A nanobody against a type-4 uracil-DNA glycosylase

A protein surface that mixes nonpolar side chains with charged and polar ones sets a binder two tasks: to cover the nonpolar atoms closely, and to leave each polar group either a partner or access to water. The site considered here is such a surface, formed by helices and an adjoining loop of a type-4 uracil-DNA glycosylase from Thermodesulfobacteriota. Nothing here is measured; the structures are predictions, and every binding outcome is inferred from them.

The target sequence, which may be one domain of the protein, is: MTLAEIGEEVVVCRACDLHKQRIYPVVGRGPEKVRLMIVGDWLSAGEEGGLPPGQLFGVEQDRMLARMLSAINLPVEEVFIGNVIKCAVPAIVQPQAVHVQSCVSYLRRQIVALAPEAILAMGMVAARVILEKSQPLSRLRGRFHDFEAAPGVRIPVLATYHPTYLLQNPEMKAATWADLQLLARQLGLIPQK

The starting nanobody is: QVQLQESGGGLVQAGGSLRLSCAASGSISSDNVMTWYRQAPGKQREWVATMFAGGPAEYASSVEGRFTLSRDNAKNTVYLQMNSLKPEDTAVYYCNLRTFDDSYWGQGTQVTVSS

In silico complex, binder last:
Amino acid sequence: MTLAEIGEEVVVCRACDLHKQRIYPVVGRGPEKVRLMIVGDWLSAGEEGGLPPGQLFGVEQDRMLARMLSAINLPVEEVFIGNVIKCAVPAIVQPQAVHVQSCVSYLRRQIVALAPEAILAMGMVAARVILEKSQPLSRLRGRFHDFEAAPGVRIPVLATYHPTYLLQNPEMKAATWADLQLLARQLGLIPQK
Amino acid sequence: QVQLQESGGGLVQAGGSLRLSCAASGSISSDNVMTWYRQAPGKQREWVATMFAGGPAEYASSVEGRFTLSRDNAKNTVYLQMNSLKPEDTAVYYCNLRTFDDSYWGQGTQVTVSS
């Protein structure tokens, strides 16, 4: 199944009750052939209730993500960016475990279709879903884990803090920077100006 | 704010050795990436070697086996040991420190390798 076919299913999805509050579907952004897949939790409207078009994690969160890619010299055309939850939701809506369970199959099928060299799971929701582990994010980050895409086929997964947490907790940037360096080495990236 | 100062450059005969130092003022955590670049007259700046947090180092193919990075965290200094120098290594050598948010450059140190 192609990314485009998965996206067509997402656009019309009614698998859980989030669609009743959905501002619009969020399939993800990137080419069909990438080195890295980046996964967040969901897109939430700001306090004003509106969303500029093209957002994946949020306005400031997407700016921080762009700085992260620049810092490790990873071109945006090598990256697919998406969320566990495929609905953009109002600020007062908090997706729950039942919504994640209903939506996660899209993410897993996207990972199989993309077959990236690595996955960066940003935040506890993405890390927990992809790794299927219950430990806190502070214990999951800082090393590679595996996602089994097929029997015997494993994709390296690195967990780190979500841009929303980093904006609110700048002291955690040092930990995420260490994680990004591990990712850069995994992908064979050399810092350049 | 971090300031970087390269030192240890000079004139050396082919086959000789030099050790460059990049000393940082301010806080250098072991979490930062330290990179050496070089630029010969009329040429583009060229990557030489990078030390990632925790100590792993990567080298350009033109210098691998001859150049070695090391770090002294107590002195906030990264070293580039350059052995078996060739005239082609003649350049101004710059160090760079990369943090999550910022990139800092030194002023450069001249290395000249005579034949």

Residues are numbered sequentially along each chain, without an antibody numbering scheme. At the start, the binder's CDR1 and CDR2 lie along the target helix bearing W177, Q181 and R185. CDR3 reaches the target's M64, M68, A71 and K173, while framework residues meet its loop at I190 and P191. Each variant is made from the best design so far and compared with it.

With F100W in CDR3, predicted binding is weaker. The original phenylalanine sits among the target's M64, M68, K173, W177 and L180, a largely nonpolar pocket. The tryptophan variant yields no reliable model of the complex, so whether the larger ring is a poor fit in this design remains a guess.

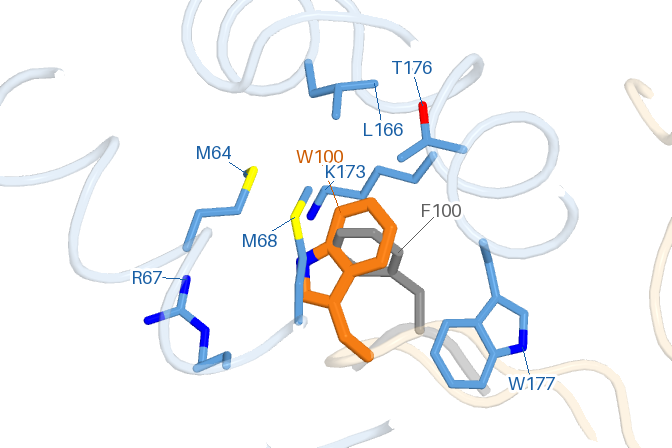
F100W is shown with the old side chain in gray, the new one in orange, and target residues including M64, M68 and W177 in blue. In every panel, a dashed line is a polar contact in that particular model; the text counts only contacts that most of the models share.

The neighboring substitution, T99N, is computed to be unfavorable. Threonine and asparagine alike only graze the target's W177, and the contacts do not explain the result.

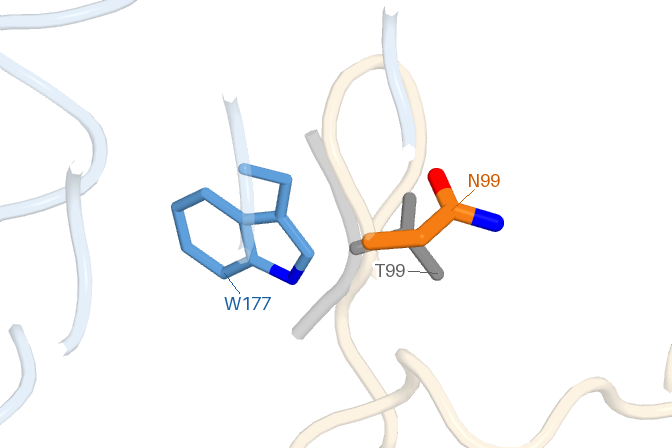
T99N is shown beside the target's W177.

For V33M in CDR1, the predicted effect is strongly positive. Valine rests against the target's W177 and Q181; methionine keeps both and extends to P191. Elsewhere, the binder's A53 gains contact with target A178, and its F100 with target L166. A long, flexible, nonpolar side chain probably fills space between helix and loop that valine cannot reach. M33 is carried forward.

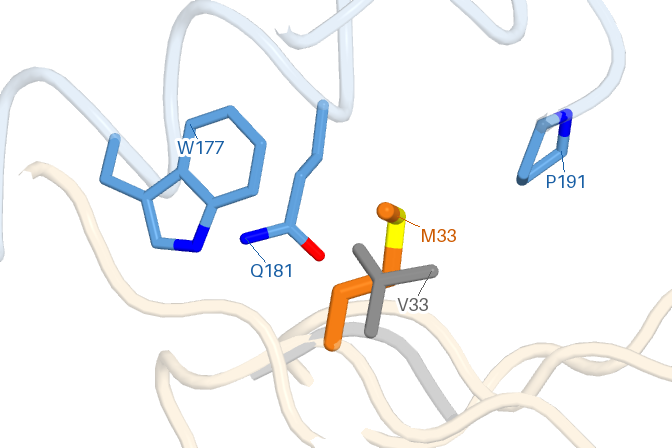
V33M is shown with the target's W177, Q181 and P191.

R98W, in CDR3, is predicted to be very harmful. Arginine lies against the target's A71 and W177 and forms a hydrogen bond to W177 through its backbone. The variant cannot be placed on the target with confidence, but a plausible reading is that a slender, flexible side chain fits here where a broad, rigid ring does not.

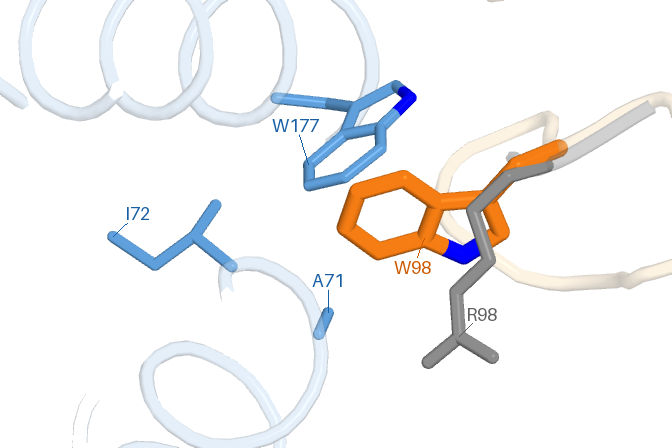
R98W is shown near the target's A71, I72 and W177, with the variant laid onto the earlier design's pose.

With T35N+F52Y+F100W, predicted binding is reduced. Binder position 35 in CDR1 stays at the fringe of target P191. In CDR2, tyrosine covers the target's Q181 and R185 as phenylalanine did, and W100 meets the same pocket residues as F100. The binder's R98 even gains a hydrogen bond to the backbone of target A71. These contacts do not account for the loss, and no single substitution can be blamed.

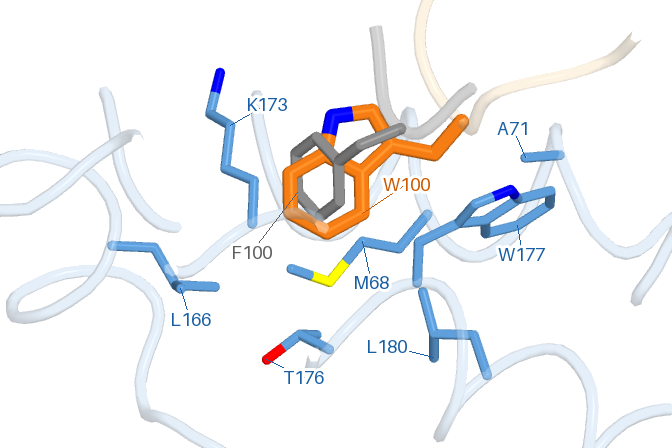
F100W is shown among target residues including M68, L166, K173 and W177.

D31S, in CDR1, is predicted to be helpful. The hydrogen bond from this position to the target's Q181 uses the binder's backbone and survives the change, while serine adds contact with target A174. A small, neutral side chain may settle against the helix more easily than a carboxylate, which is costly to strip of water. S31 joins M33 in the best design so far.

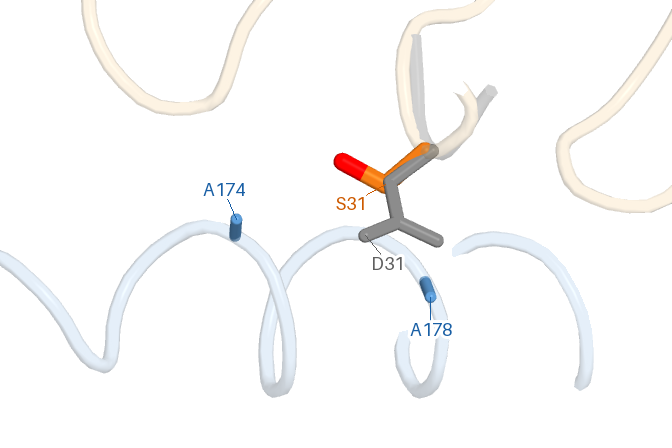
D31S is shown with the target's A174 and A178.

Predicted binding is much weaker with N32Y+P56L+F100E, for which no dependable complex emerges. Before the change, the binder's N32 skims the target's W177 and Q181, P56 leans on target R185, and F100 fills the pocket. Putting a carboxylate among nonpolar side chains is the likeliest cause on chemical grounds, though the three substitutions are not separated.

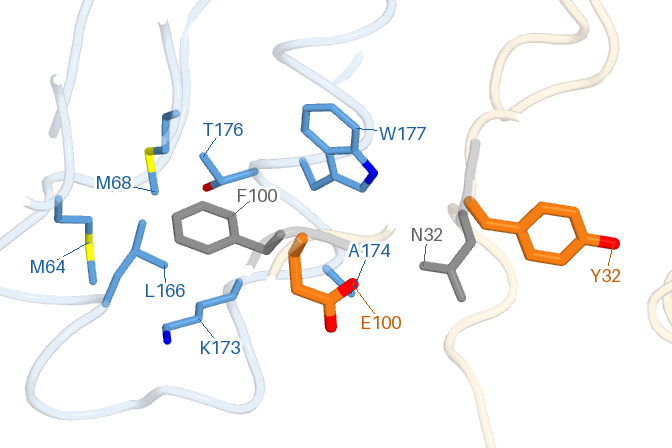
F100E and N32Y are shown with target residues including M64, M68, A174 and W177.

For M33A, the predicted effect is negative. Methionine presses on the target's W177, Q181 and P191, whereas alanine scarcely reaches them. The binder's F52 picks up contact with P191, but its R98 loses target A71. Together with the valine comparison, this suggests that position 33 needs enough length to span the gap.

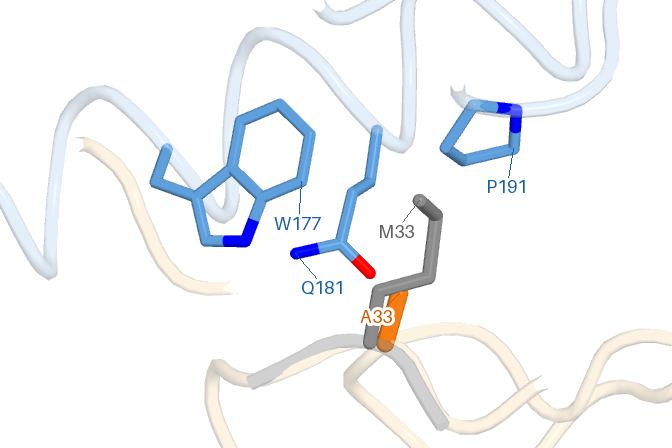
M33A is shown with the target's W177, Q181 and P191.

When T99N is made in the design carrying S31 and M33, predicted binding is essentially unchanged. Either side chain remains marginal to the target's W177. The binder's S31 gains a backbone hydrogen bond to W177, while its D101 loses a salt bridge to target R67 and its W105 loses contact with target K193. These shifts may offset one another, and the substitution is not kept.

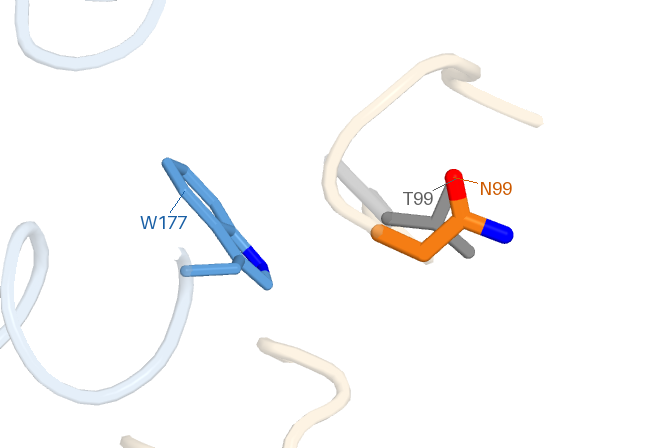
T99N is shown next to the target's W177.

P56I, in CDR2, is predicted to be harmless, with no clear benefit. Isoleucine lies against the target's R185 as proline does, suggesting that either nonpolar side chain can serve. The salt bridge between binder D101 and target R67 again disappears at no evident cost. Proline stays.

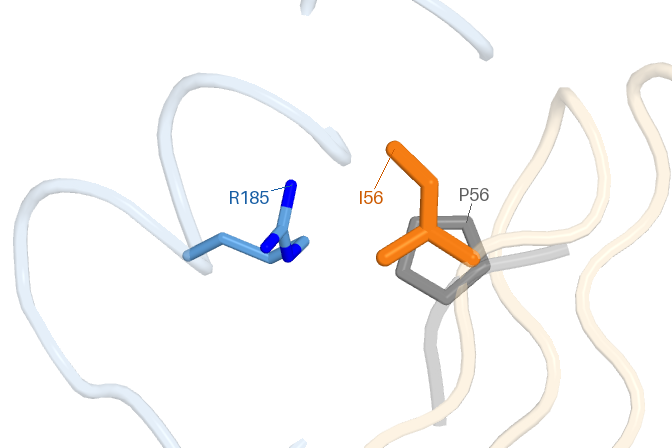
P56I is shown beside the target's R185.

F52L is computed to be highly unfavorable. Phenylalanine covers the target's Q181 and R185; leucine keeps R185 but trades Q181 for I190. The binder's D101 and W105 also lose their links to target R67 and K193, although the same losses accompanied T99N without penalty. Nonpolar character alone therefore seems insufficient: a flat ring can lie across both glutamine and arginine in a way that branched leucine cannot.

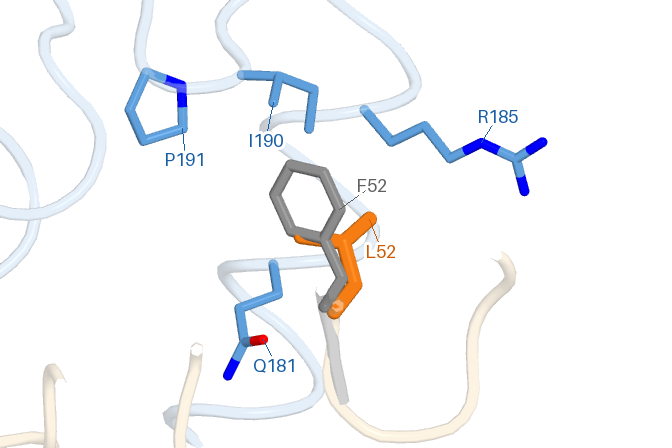
F52L is shown with the target's Q181, R185, I190 and P191.

With F52D, predicted binding is also greatly reduced. Aspartate touches the target's Q181 and forms a salt bridge with R185. Around it, the binder's P56 exchanges packing on R185 for a backbone hydrogen bond, E58 moves against that arginine, and Y37 and W105 lose target K193. An exposed ion pair apparently cannot replace the broad surface of the aromatic ring.

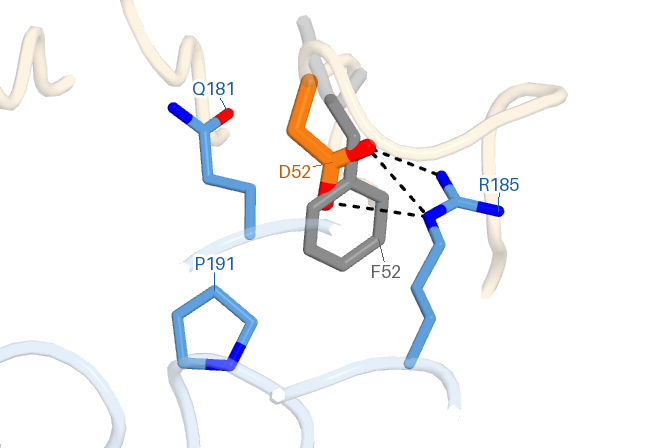
F52D is shown with the target's Q181, R185 and P191.

The combination N32D+E58K+T99N makes predicted binding stronger. Binder positions 32 and 99 remain peripheral, the first near the target's W177 and Q181 and the second near W177. In CDR2, E58 gives up its salt bridge with target R185, and the new lysine lies against target I190, presumably through its hydrocarbon stem. The binder's G55 and S31 gain backbone hydrogen bonds to target R185 and W177, respectively. E58K changes its contacts most visibly, but the credit belongs to the set, and all three are carried forward.

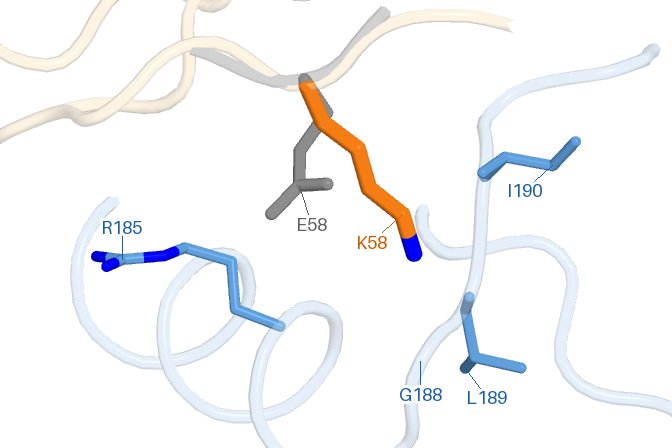
E58K is shown with the target's R185, G188, L189 and I190.

F100I has a negative predicted effect. Phenylalanine reaches the target's M64, M68, L166, K173, T176 and W177. Isoleucine adds L180 but loses M64, L166 and T176, so the smaller, branched side chain probably leaves part of the pocket unfilled.

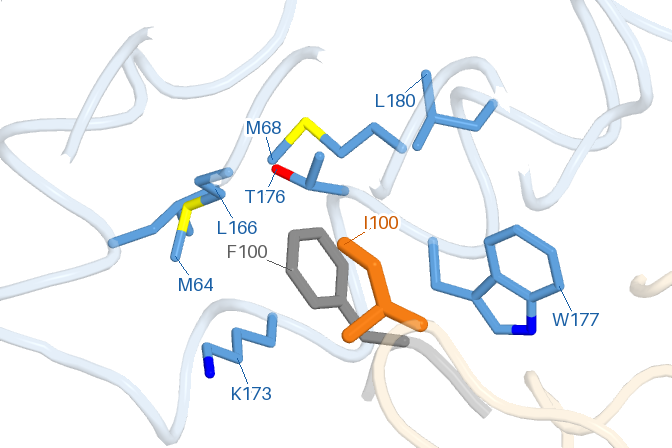
F100I is shown among the target's M64, M68, L166, K173, T176, W177 and L180.

F52H+G55W+F100Y is predicted to be very harmful, and the model finds no trustworthy binding arrangement. The substitutions make the ring over target Q181 and R185 smaller and more polar, add bulk where glycine bonds to R185, and bring a hydroxyl to the largely nonpolar pocket. Any of these could contribute.

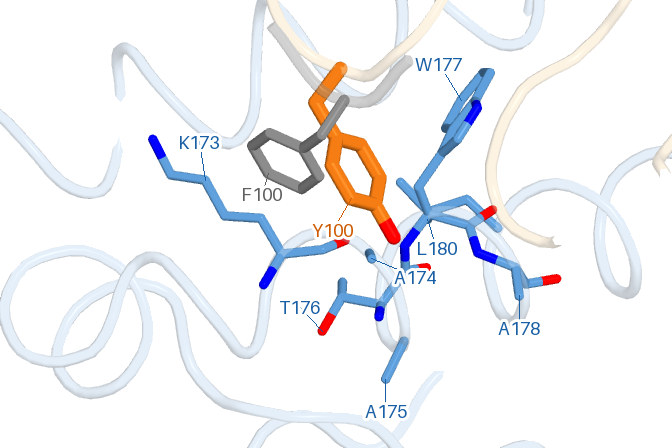
F100Y is shown near target residues including K173, T176, W177 and L180, with the variant laid onto the earlier design's pose.

With G55H alone, predicted binding is weaker. Histidine touches the target's L182 and R185, but glycine's backbone hydrogen bond to R185 is lost. The binder's P56 takes up such a bond instead, and K58 shifts from target I190 to R185. Glycine may permit a CDR2 conformation that a bulky side chain disturbs, outweighing the added contact.

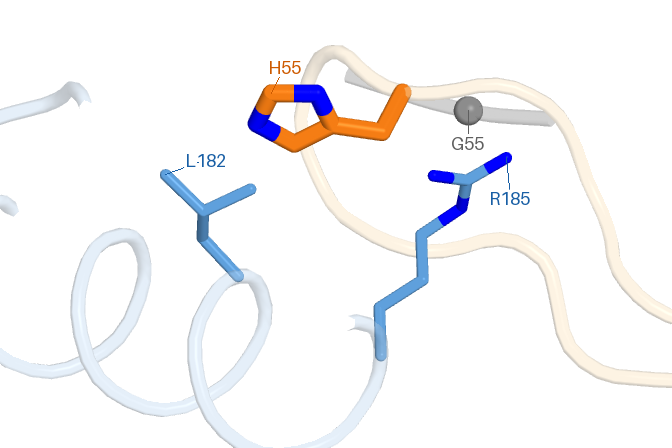
G55H is shown with the target's L182 and R185.

When F100W is made in the present design, predicted binding is about the same. Tryptophan keeps phenylalanine's partners and adds the target's R67 and L180. Elsewhere, the binder's S31 gains a hydrogen bond to the backbone of target A174, Q44 gains one to target K193, and N99 closes on target W177, while R98 and D101 lose packing against target W177 and K173. The pocket can evidently hold the larger ring in this context, unlike the outcome in the starting design, but the extra contact brings no net gain. Phenylalanine stays.

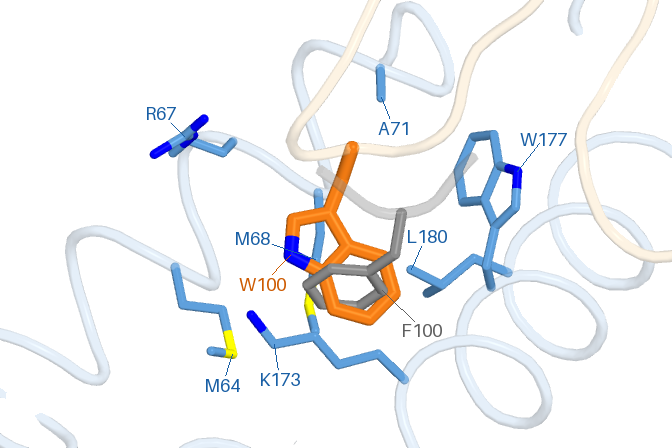
F100W is shown among target residues including M64, R67, M68, W177 and L180.

The best design overall carries D31S+N32D+V33M+E58K+T99N. Its predicted binding is much stronger than that of the starting nanobody, and its interface is modelled with confidence.

Its sequence is: QVQLQESGGGLVQAGGSLRLSCAASGSISSSDMMTWYRQAPGKQREWVATMFAGGPAKYASSVEGRFTLSRDNAKNTVYLQMNSLKPEDTAVYYCNLRNFDDSYWGQGTQVTVSS

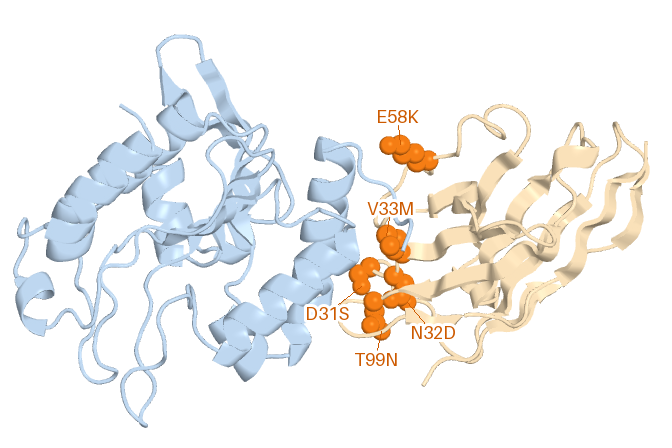
The final complex is shown with the target in pale blue, the binder in pale orange, and the side chains that differ from the start as orange spheres.

The predictions favor a binder that fits closely around the target's W177, Q181 and R185, with support from the pocket on one side and the loop on the other. Binder position 33 does best with a long nonpolar side chain, methionine, that reaches target P191. Position 52 favors phenylalanine across target Q181 and R185, and position 100 favors an aromatic ring in the pocket by target M64, M68 and L166, with phenylalanine the most consistent choice. Small residues suit the close approaches, serine at 31 and glycine at 55, and arginine suits 98. Position 56 accepts proline or isoleucine, while D32, K58 and N99 are supported only as a group.

The predictions argue against shortening position 33, replacing the ring at 52 with leucine or aspartate or the one at 100 with isoleucine, and placing a bulky ring at 55 or 98. Overall, they favor well-fitted packing and backbone hydrogen bonds over a salt bridge to the target's R185.